# Edits to a nanobody against a MafI family immunity protein

The target is a MafI family immunity protein from Cupriavidus.

Target sequence: MTADPDHYAKLEKLLRDALDQVSTVLPERDKTDVSEYLDYGEYGVAYELLTFVLDKQQIAHPKELRQAGGEMGLLE

Starting nanobody, numbered sequentially along the chain: EVQLVESGGGVVQPGRSLRLSCAASGFTLSEYNMHWVRQAPGKGLEWIGNIRKSGITYYNPSLKSLVTISRDDSTNTLYLQMNSLRAEDTAIYYCARFGELYDYDDGNEHYWGKGTLVTVSS

Structure prediction before any mutation:
Amino acid sequence: MTADPDHYAKLEKLLRDALDQVSTVLPERDKTDVSEYLDYGEYGVAYELLTFVLDKQQIAHPKELRQAGGEMGLLE
Amino acid sequence: EVQLVESGGGVVQPGRSLRLSCAASGFTLSEYNMHWVRQAPGKGLEWIGNIRKSGITYYNPSLKSLVTISRDDSTNTLYLQMNSLRAEDTAIYYCARFGELYDYDDGNEHYWGKGTLVTVSS
Repeated sequence: MTADPDHYAKLEKLLRDALDQVSTVLPERDKTDVSEYLDYGEYGVAYELLTFVLDKQQIAHPKELRQAGGEMGLLE
Repeated sequence: EVQLVESGGGVVQPGRSLRLSCAASGFTLSEYNMHWVRQAPGKGLEWIGNIRKSGITYYNPSLKSLVTISRDDSTNTLYLQMNSLRAEDTAIYYCARFGELYDYDDGNEHYWGKGTLVTVSS
């Protein structure tokens, strides 16, 4: 089964922790967008948007963000 | 020299479709994650979506039903298909390749095209 509830809970926690660590330095729109995607369970999209915003703003990626990417198989 | 050149913009009627192209040179497109973004008049940048080097795509949920990103490795060209265009889709559309921030000496530069204007007007 590809849909493990513990996996999604772990992803959400990692992504919310990552967002919290950088939230004070992100534009309000970007914080809101990432948070909304997490609220809707769009964890892949939340990850991609947060990495895009951090790269655009030249902000270092929190370790929790890299860990979330690893959990989704996106870091290669 | 890394270059990204967008094309395919123009004036279109609401409800129509349009495919934008992004010709990449100086690098192999399939080795990088590529993004489409847009900027409407008087607004900030809006992320449309990406295609990862693996080929997996992610889209802004507000646009997901209207857009498709694809890549042709034989022509080193990135595409954005847009359907059911609306007046609010009027914007300059950019393709972009971003570097990773924690790797200062290796590809942390951001590359943008100069954009292609799409005007949706009745």

All structures and binding effects described here are predictions, not measurements.

## Design 1: alanine in place of Tyr58

Binder Tyr58, in CDR2, lies against target Gly44, Val45, Glu48 and Leu74. Predicted binding with alanine is worse than that of the reference, the best design so far and here the starting nanobody. No reliable pose emerges, but a methyl group probably cannot cover this patch. The edit is dropped.

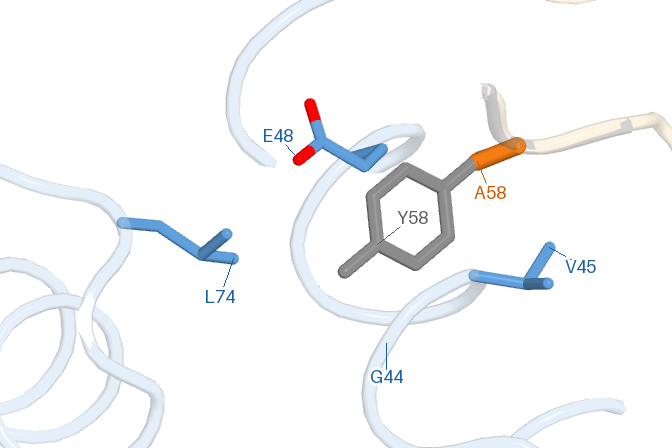
Alanine (orange) in place of Tyr58 (gray), overlaid on the reference pose beside target Gly44, Val45, Glu48 and Leu74 (blue). Each close-up shows one of several predicted models, with close polar atoms joined by dashes; the discussion ignores those that don't recur across predictions.

## Design 2: arginine in place of Asn33, asparagine in place of Glu100

Neither binder residue, Asn33 in CDR1 or Glu100 in CDR3, touches the target consistently. The prediction for this pair is a large gain in affinity, and the design becomes the reference. Arg33 forms salt bridges with target Glu48 and Glu76, while Asn100 grazes target Asp55. Adding a positive charge and removing a negative one may both suit this acidic surface.

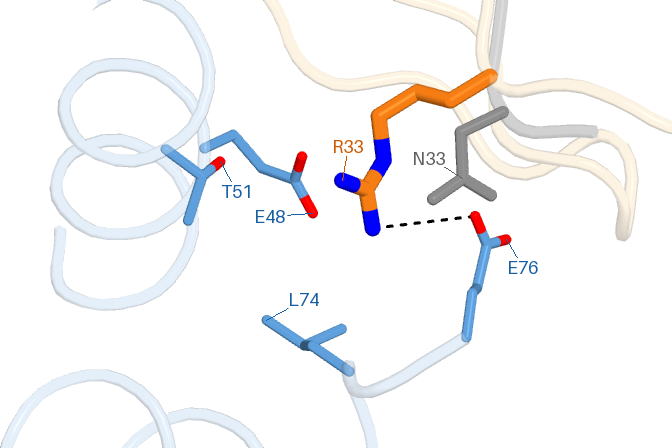
Arginine in place of Asn33, with target Glu48, Thr51, Leu74 and Glu76.

## Design 3: methionine in place of Arg52, leucine in place of Tyr102

Binder Arg52, in CDR2, pairs with target Glu48 and Glu76 and hydrogen-bonds to the Leu74 backbone. Binder Tyr102, in CDR3, contacts target His61 and Arg66. These edits sharply reduce predicted binding and are discarded. The pose is uncertain; methionine's inability to form salt bridges may contribute, as may the missing ring.

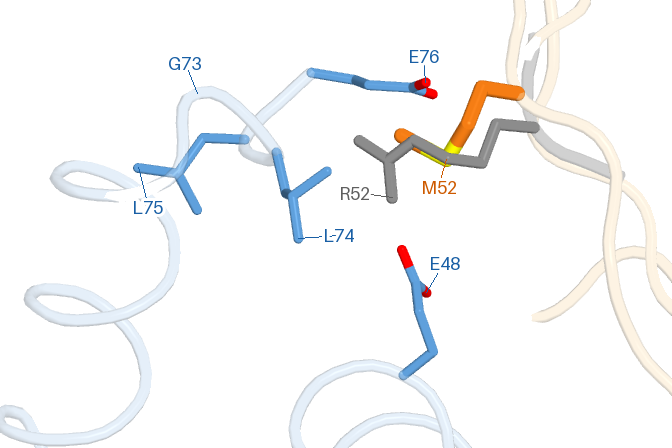
Methionine in place of Arg52, with target Glu48, Leu74 and Glu76.

## Design 4: phenylalanine in place of Tyr58

Binder Tyr58 still covers target Gly44, Val45, Glu48 and Leu74. Modelled binding with phenylalanine is better than that of the reference, which this design replaces. The ring touches the same residues, so contacts do not explain the gain. A mostly nonpolar patch may prefer a ring without a hydroxyl.

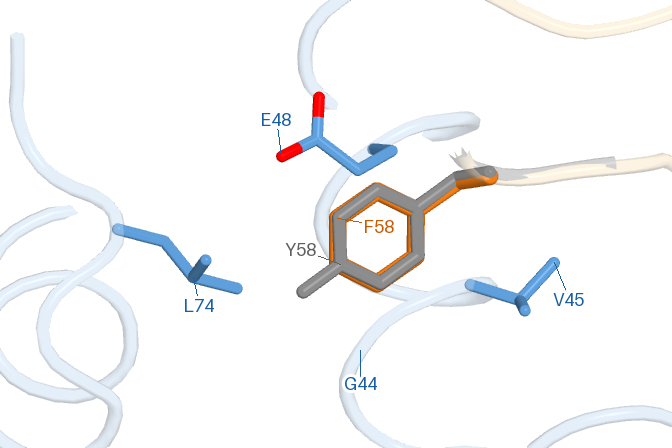
Phenylalanine in place of Tyr58, with target Gly44, Val45, Glu48 and Leu74.

## Design 5: serine in place of Phe58, aspartate in place of Asn108

Binder Phe58 covers that patch, while Asn108, in CDR3, makes a backbone hydrogen bond to target Gln58. The expected result is a large loss in affinity, so the reference stands. Ser58 reaches only target Glu48, Asp108 has no stable partner, and binder Trp47 leaves target Val45. Reduced nonpolar burial and the lost bond could both matter.

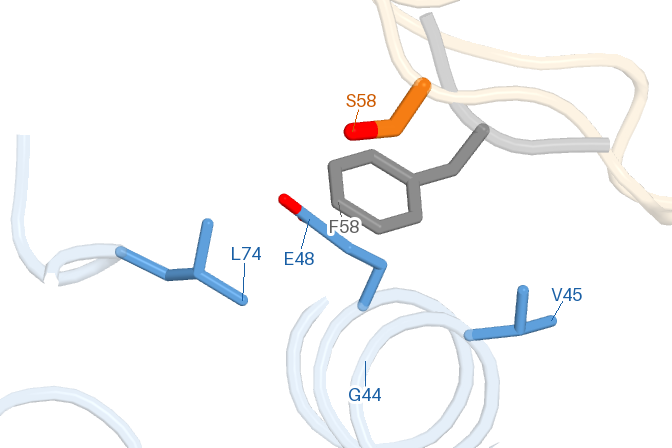
Serine in place of Phe58, with target Gly44, Val45, Glu48 and Leu74.

## Design 6: alanine in place of Arg52, glutamate in place of Lys53

Binder Arg52 bridges target Glu48 and Glu76, and its neighbour Lys53 makes a backbone hydrogen bond to the latter. The edits greatly weaken computed binding and are dropped. The nanobody cannot be placed confidently. Removing two positive charges and adding a negative one probably suits these glutamates poorly.

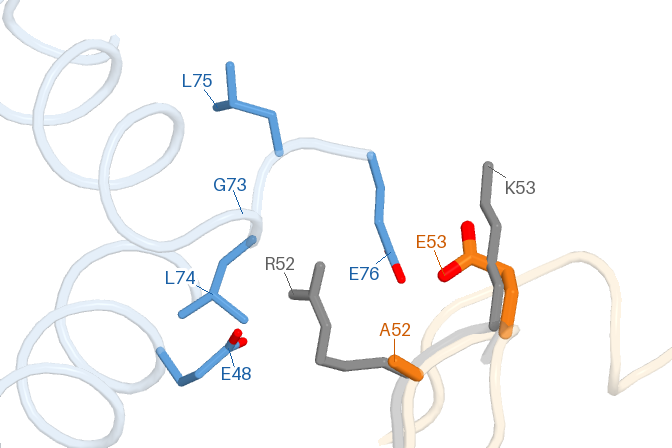
Alanine and glutamate in place of Arg52 and Lys53, overlaid on the reference pose near target Glu48 and Glu76.

## Design 7: lysine in place of Arg52, glutamate in place of Tyr104

Binder Arg52 engages target Glu48, Leu74 and Glu76, whereas Tyr104, in CDR3, makes no lasting contact. Predicted binding exceeds that of the reference, and both edits are carried forward. Lys52 keeps both salt bridges and the backbone hydrogen bond and adds packing against target Glu48. Glu104 also lacks a steady contact, but neither edit can be credited alone.

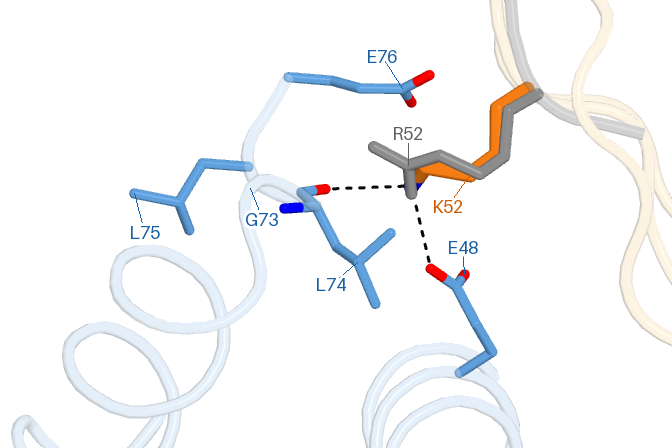
Lysine in place of Arg52, with target Glu48, Leu74 and Glu76.

## Design 8: threonine in place of Ser54, aspartate in place of Leu101

Binder Ser54, in CDR2, brushes target Glu76; Leu101, in CDR3, rests on target Ala60. A loss in affinity is predicted, and neither edit is kept. Thr54 has no regular partner, and Asp101 scarcely reaches Ala60. Target Glu76 trades its salt bridges with binder Arg33 and Lys52 for one with Lys53. This exchange or the diminished packing may be responsible.

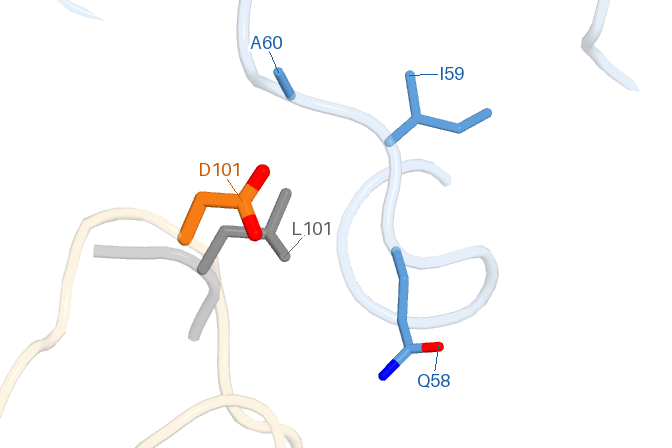
Aspartate in place of Leu101, with target Gln58, Ile59 and Ala60.

## Design 9: arginine in place of Lys52, isoleucine in place of Phe58

Binder Lys52 and Phe58 both touch target Glu48 and Leu74. Replacing them markedly reduces modelled binding, leaving the reference unchanged. Arg52 retains the salt bridges but loses the backbone hydrogen bond, and Ile58 misses target Gly44 and Leu74. A branched chain probably covers less than a ring, although its effect is not isolated.

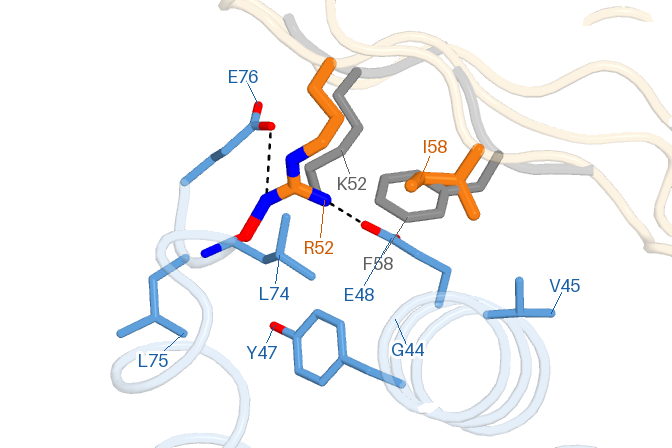
Arginine and isoleucine in place of Lys52 and Phe58, with target Gly44, Val45, Glu48, Leu74 and Glu76.

## Design 10: asparagine in place of Arg33, glutamate in place of Leu101

Binder Arg33 pairs with target Glu48 and Glu76, and Leu101 meets target Ala60. Computed binding is worse than that of the reference, which is retained. Glu101 hydrogen-bonds to the backbone of target His61, but Asn33 only skims target Glu76, which also loses its bridge to binder Lys52. The lost ion pairs probably outweigh the new contacts.

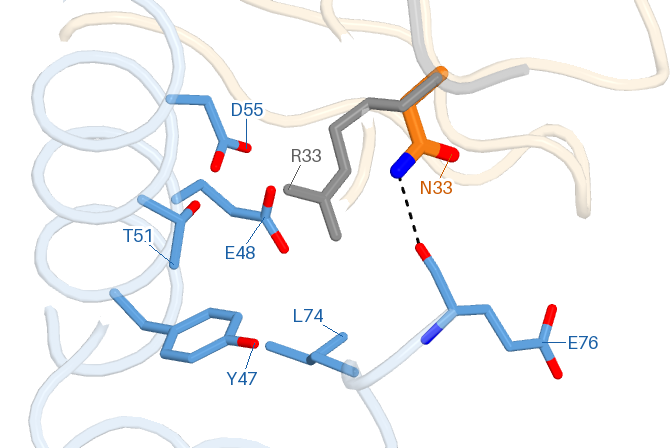
Asparagine in place of Arg33, with target Glu48, Leu74 and Glu76.

## Design 11: isoleucine in place of His35

Binder His35, in CDR1, sits against target Phe52. The prediction for isoleucine is a large loss in affinity, so histidine stays. Ile35 contacts target Glu48 instead, and binder Lys52 loses target Glu76. The flat histidine ring may help seat the nanobody against the target helix.

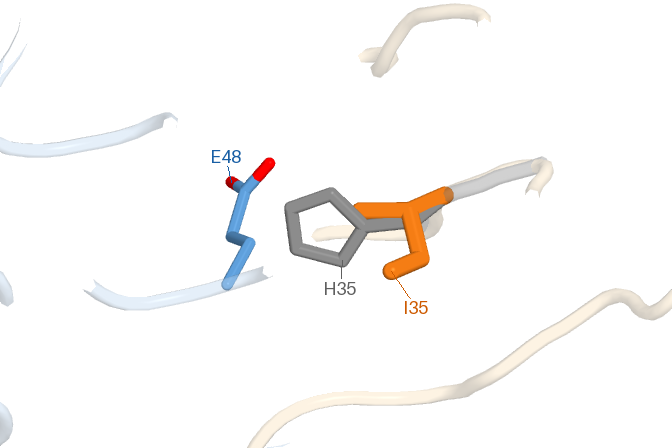
Isoleucine in place of His35 near target Glu48, with the reference overlaid on the new pose.

## Design 12: arginine in place of Asn50, leucine in place of Tyr102

Binder Asn50, in CDR2, hydrogen-bonds to target Glu48, and Tyr102 to the backbone of target His61. The edits strongly reduce expected binding and are discarded. No dependable pose is available. Arginine may be too bulky here despite its complementary charge, and leucine lacks tyrosine's ring and hydroxyl.

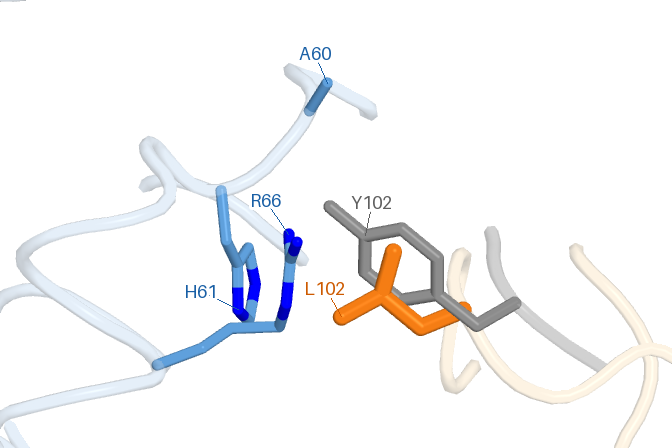
Leucine in place of Tyr102, overlaid on the reference pose near target Ala60, His61 and Arg66.

## Design 13: asparagine in place of Lys52, aspartate in place of Asn108

Binder Lys52 engages target Glu48, Leu74 and Glu76, and Asn108 bonds to target Gln58. Predicted binding falls far below that of the reference, which stands. Asn52 merely lies against target Glu76, and Asp108 makes no persistent contact. A new salt bridge from binder Asp103 to target Arg66 apparently cannot compensate.

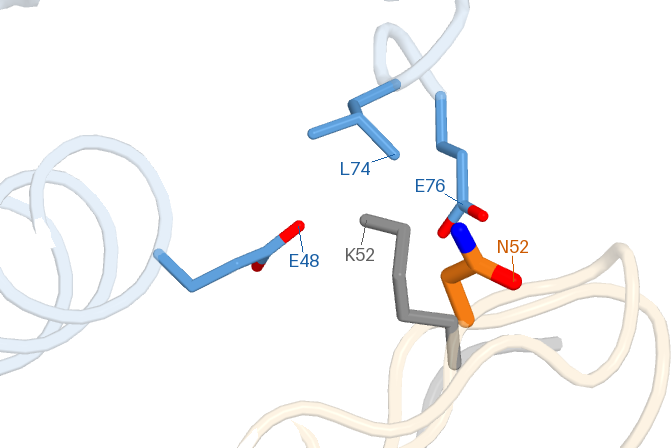
Asparagine in place of Lys52, with target Glu48, Leu74 and Glu76.

## Design 14: asparagine in place of Arg33, histidine in place of Leu101

Binder Arg33 bridges target Glu48 and Glu76, while Leu101 touches target Ala60. The modelled result is a loss in affinity, and both edits are dropped. His101 hydrogen-bonds to target Asp55 and contacts target His61, but Asn33 forms no salt bridges. As in design 10, losing that charge is a plausible cause.

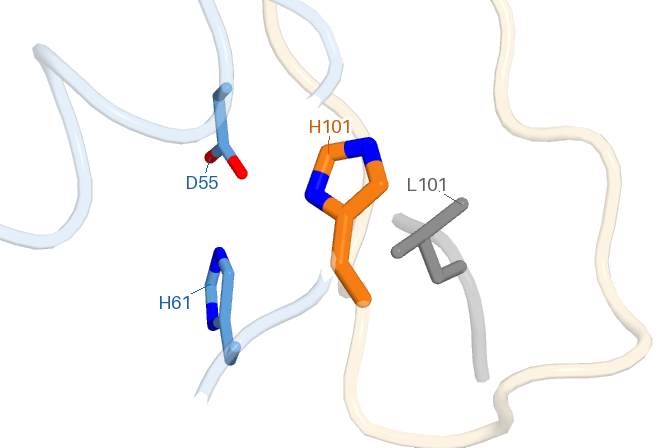
Histidine in place of Leu101 near target Asp55 and His61, with the reference overlaid on the new pose.

## Design 15: glutamate in place of Phe98

Binder Phe98, in CDR3, lies across target Phe52, Asp55 and Lys56. Glutamate reduces predicted binding and is not kept. Glu98 holds none of these contacts, and target Glu76 loses its bridges to binder Arg33 and Lys52. A carboxylate probably fits poorly beside an aromatic ring and another acid.

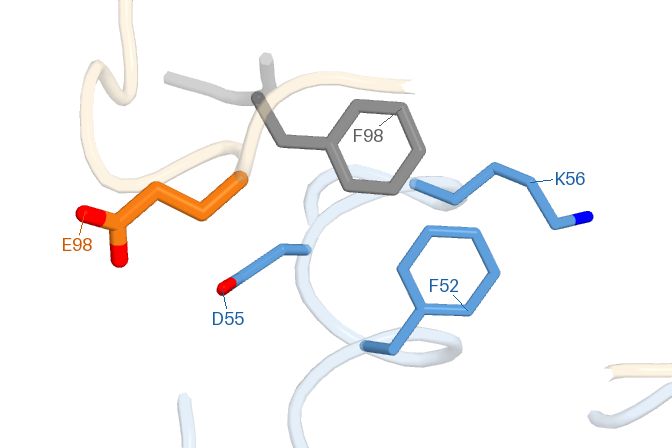
Glutamate in place of Phe98, with target Phe52, Asp55 and Lys56.

## Design 16: arginine in place of Phe58

Binder Phe58 spans target Gly44, Val45, Glu48 and Leu74. Computed binding with arginine is far worse than that of the reference, so phenylalanine remains. The pose is unresolved, but this patch appears to favor an aromatic ring over a flexible charged chain, despite its glutamate.

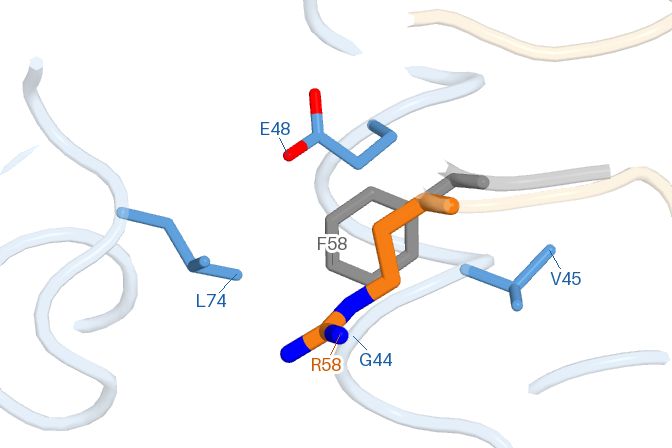
Arginine in place of Phe58, with target Gly44, Val45, Glu48 and Leu74.

## Design 17: leucine in place of His35, histidine in place of Tyr102

Binder His35 contacts target Phe52, and Tyr102 contacts target His61. A large loss in affinity is expected, and the edits are discarded. No trustworthy pose shows the new contacts. Losing the ring at position 35 may matter, as in design 11, but either edit could contribute.

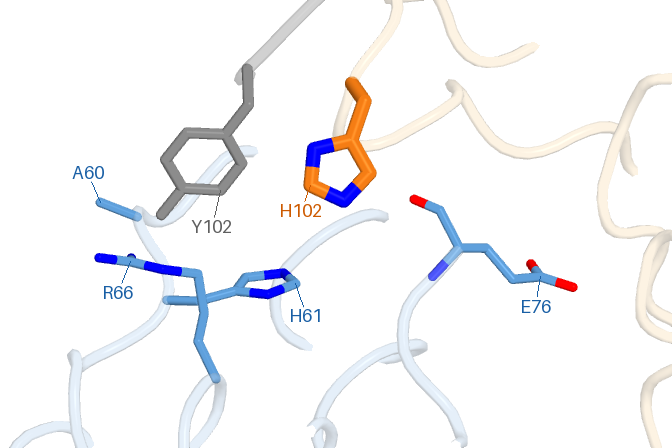
Histidine in place of Tyr102, overlaid on the reference pose near target Ala60, His61 and Arg66.

## The final design and what the predictions favor

Design 7 is best overall, with far better predicted binding than the starting nanobody. Its accumulated edits give Arg33, Lys52, Phe58, Asn100 and Glu104.

Final sequence: EVQLVESGGGVVQPGRSLRLSCAASGFTLSEYRMHWVRQAPGKGLEWIGNIKKSGITFYNPSLKSLVTISRDDSTNTLYLQMNSLRAEDTAIYYCARFGNLYDEDDGNEHYWGKGTLVTVSS

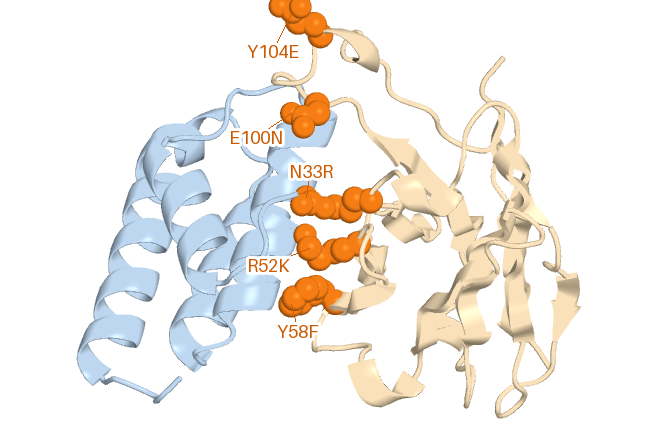
The final complex, with the target pale blue, the binder pale orange and the changed side chains as orange spheres.

The predictions favor positive side chains at binder positions 33 and 52, facing target Glu48 and Glu76, with compact, polar Asn50 alongside. They also favor rings on the binder: Phe58 over target Gly44, Val45 and Leu74, and His35 and Phe98 against target Phe52. Binder Leu101 and Tyr102 near target Ala60 and His61, and binder Asn108 near target Gln58, seem worth keeping, although none is edited alone. The nanobody's framework contributes untested contacts, notably through Trp47.

The changes to avoid, on these predictions, are neutralizing binder position 33 or 52, putting nonaromatic residues at 35 or 58, and placing acids at 98 or 101. Positive charge appears useful where it reaches the target's glutamates without displacing a packed ring or crowding the interface.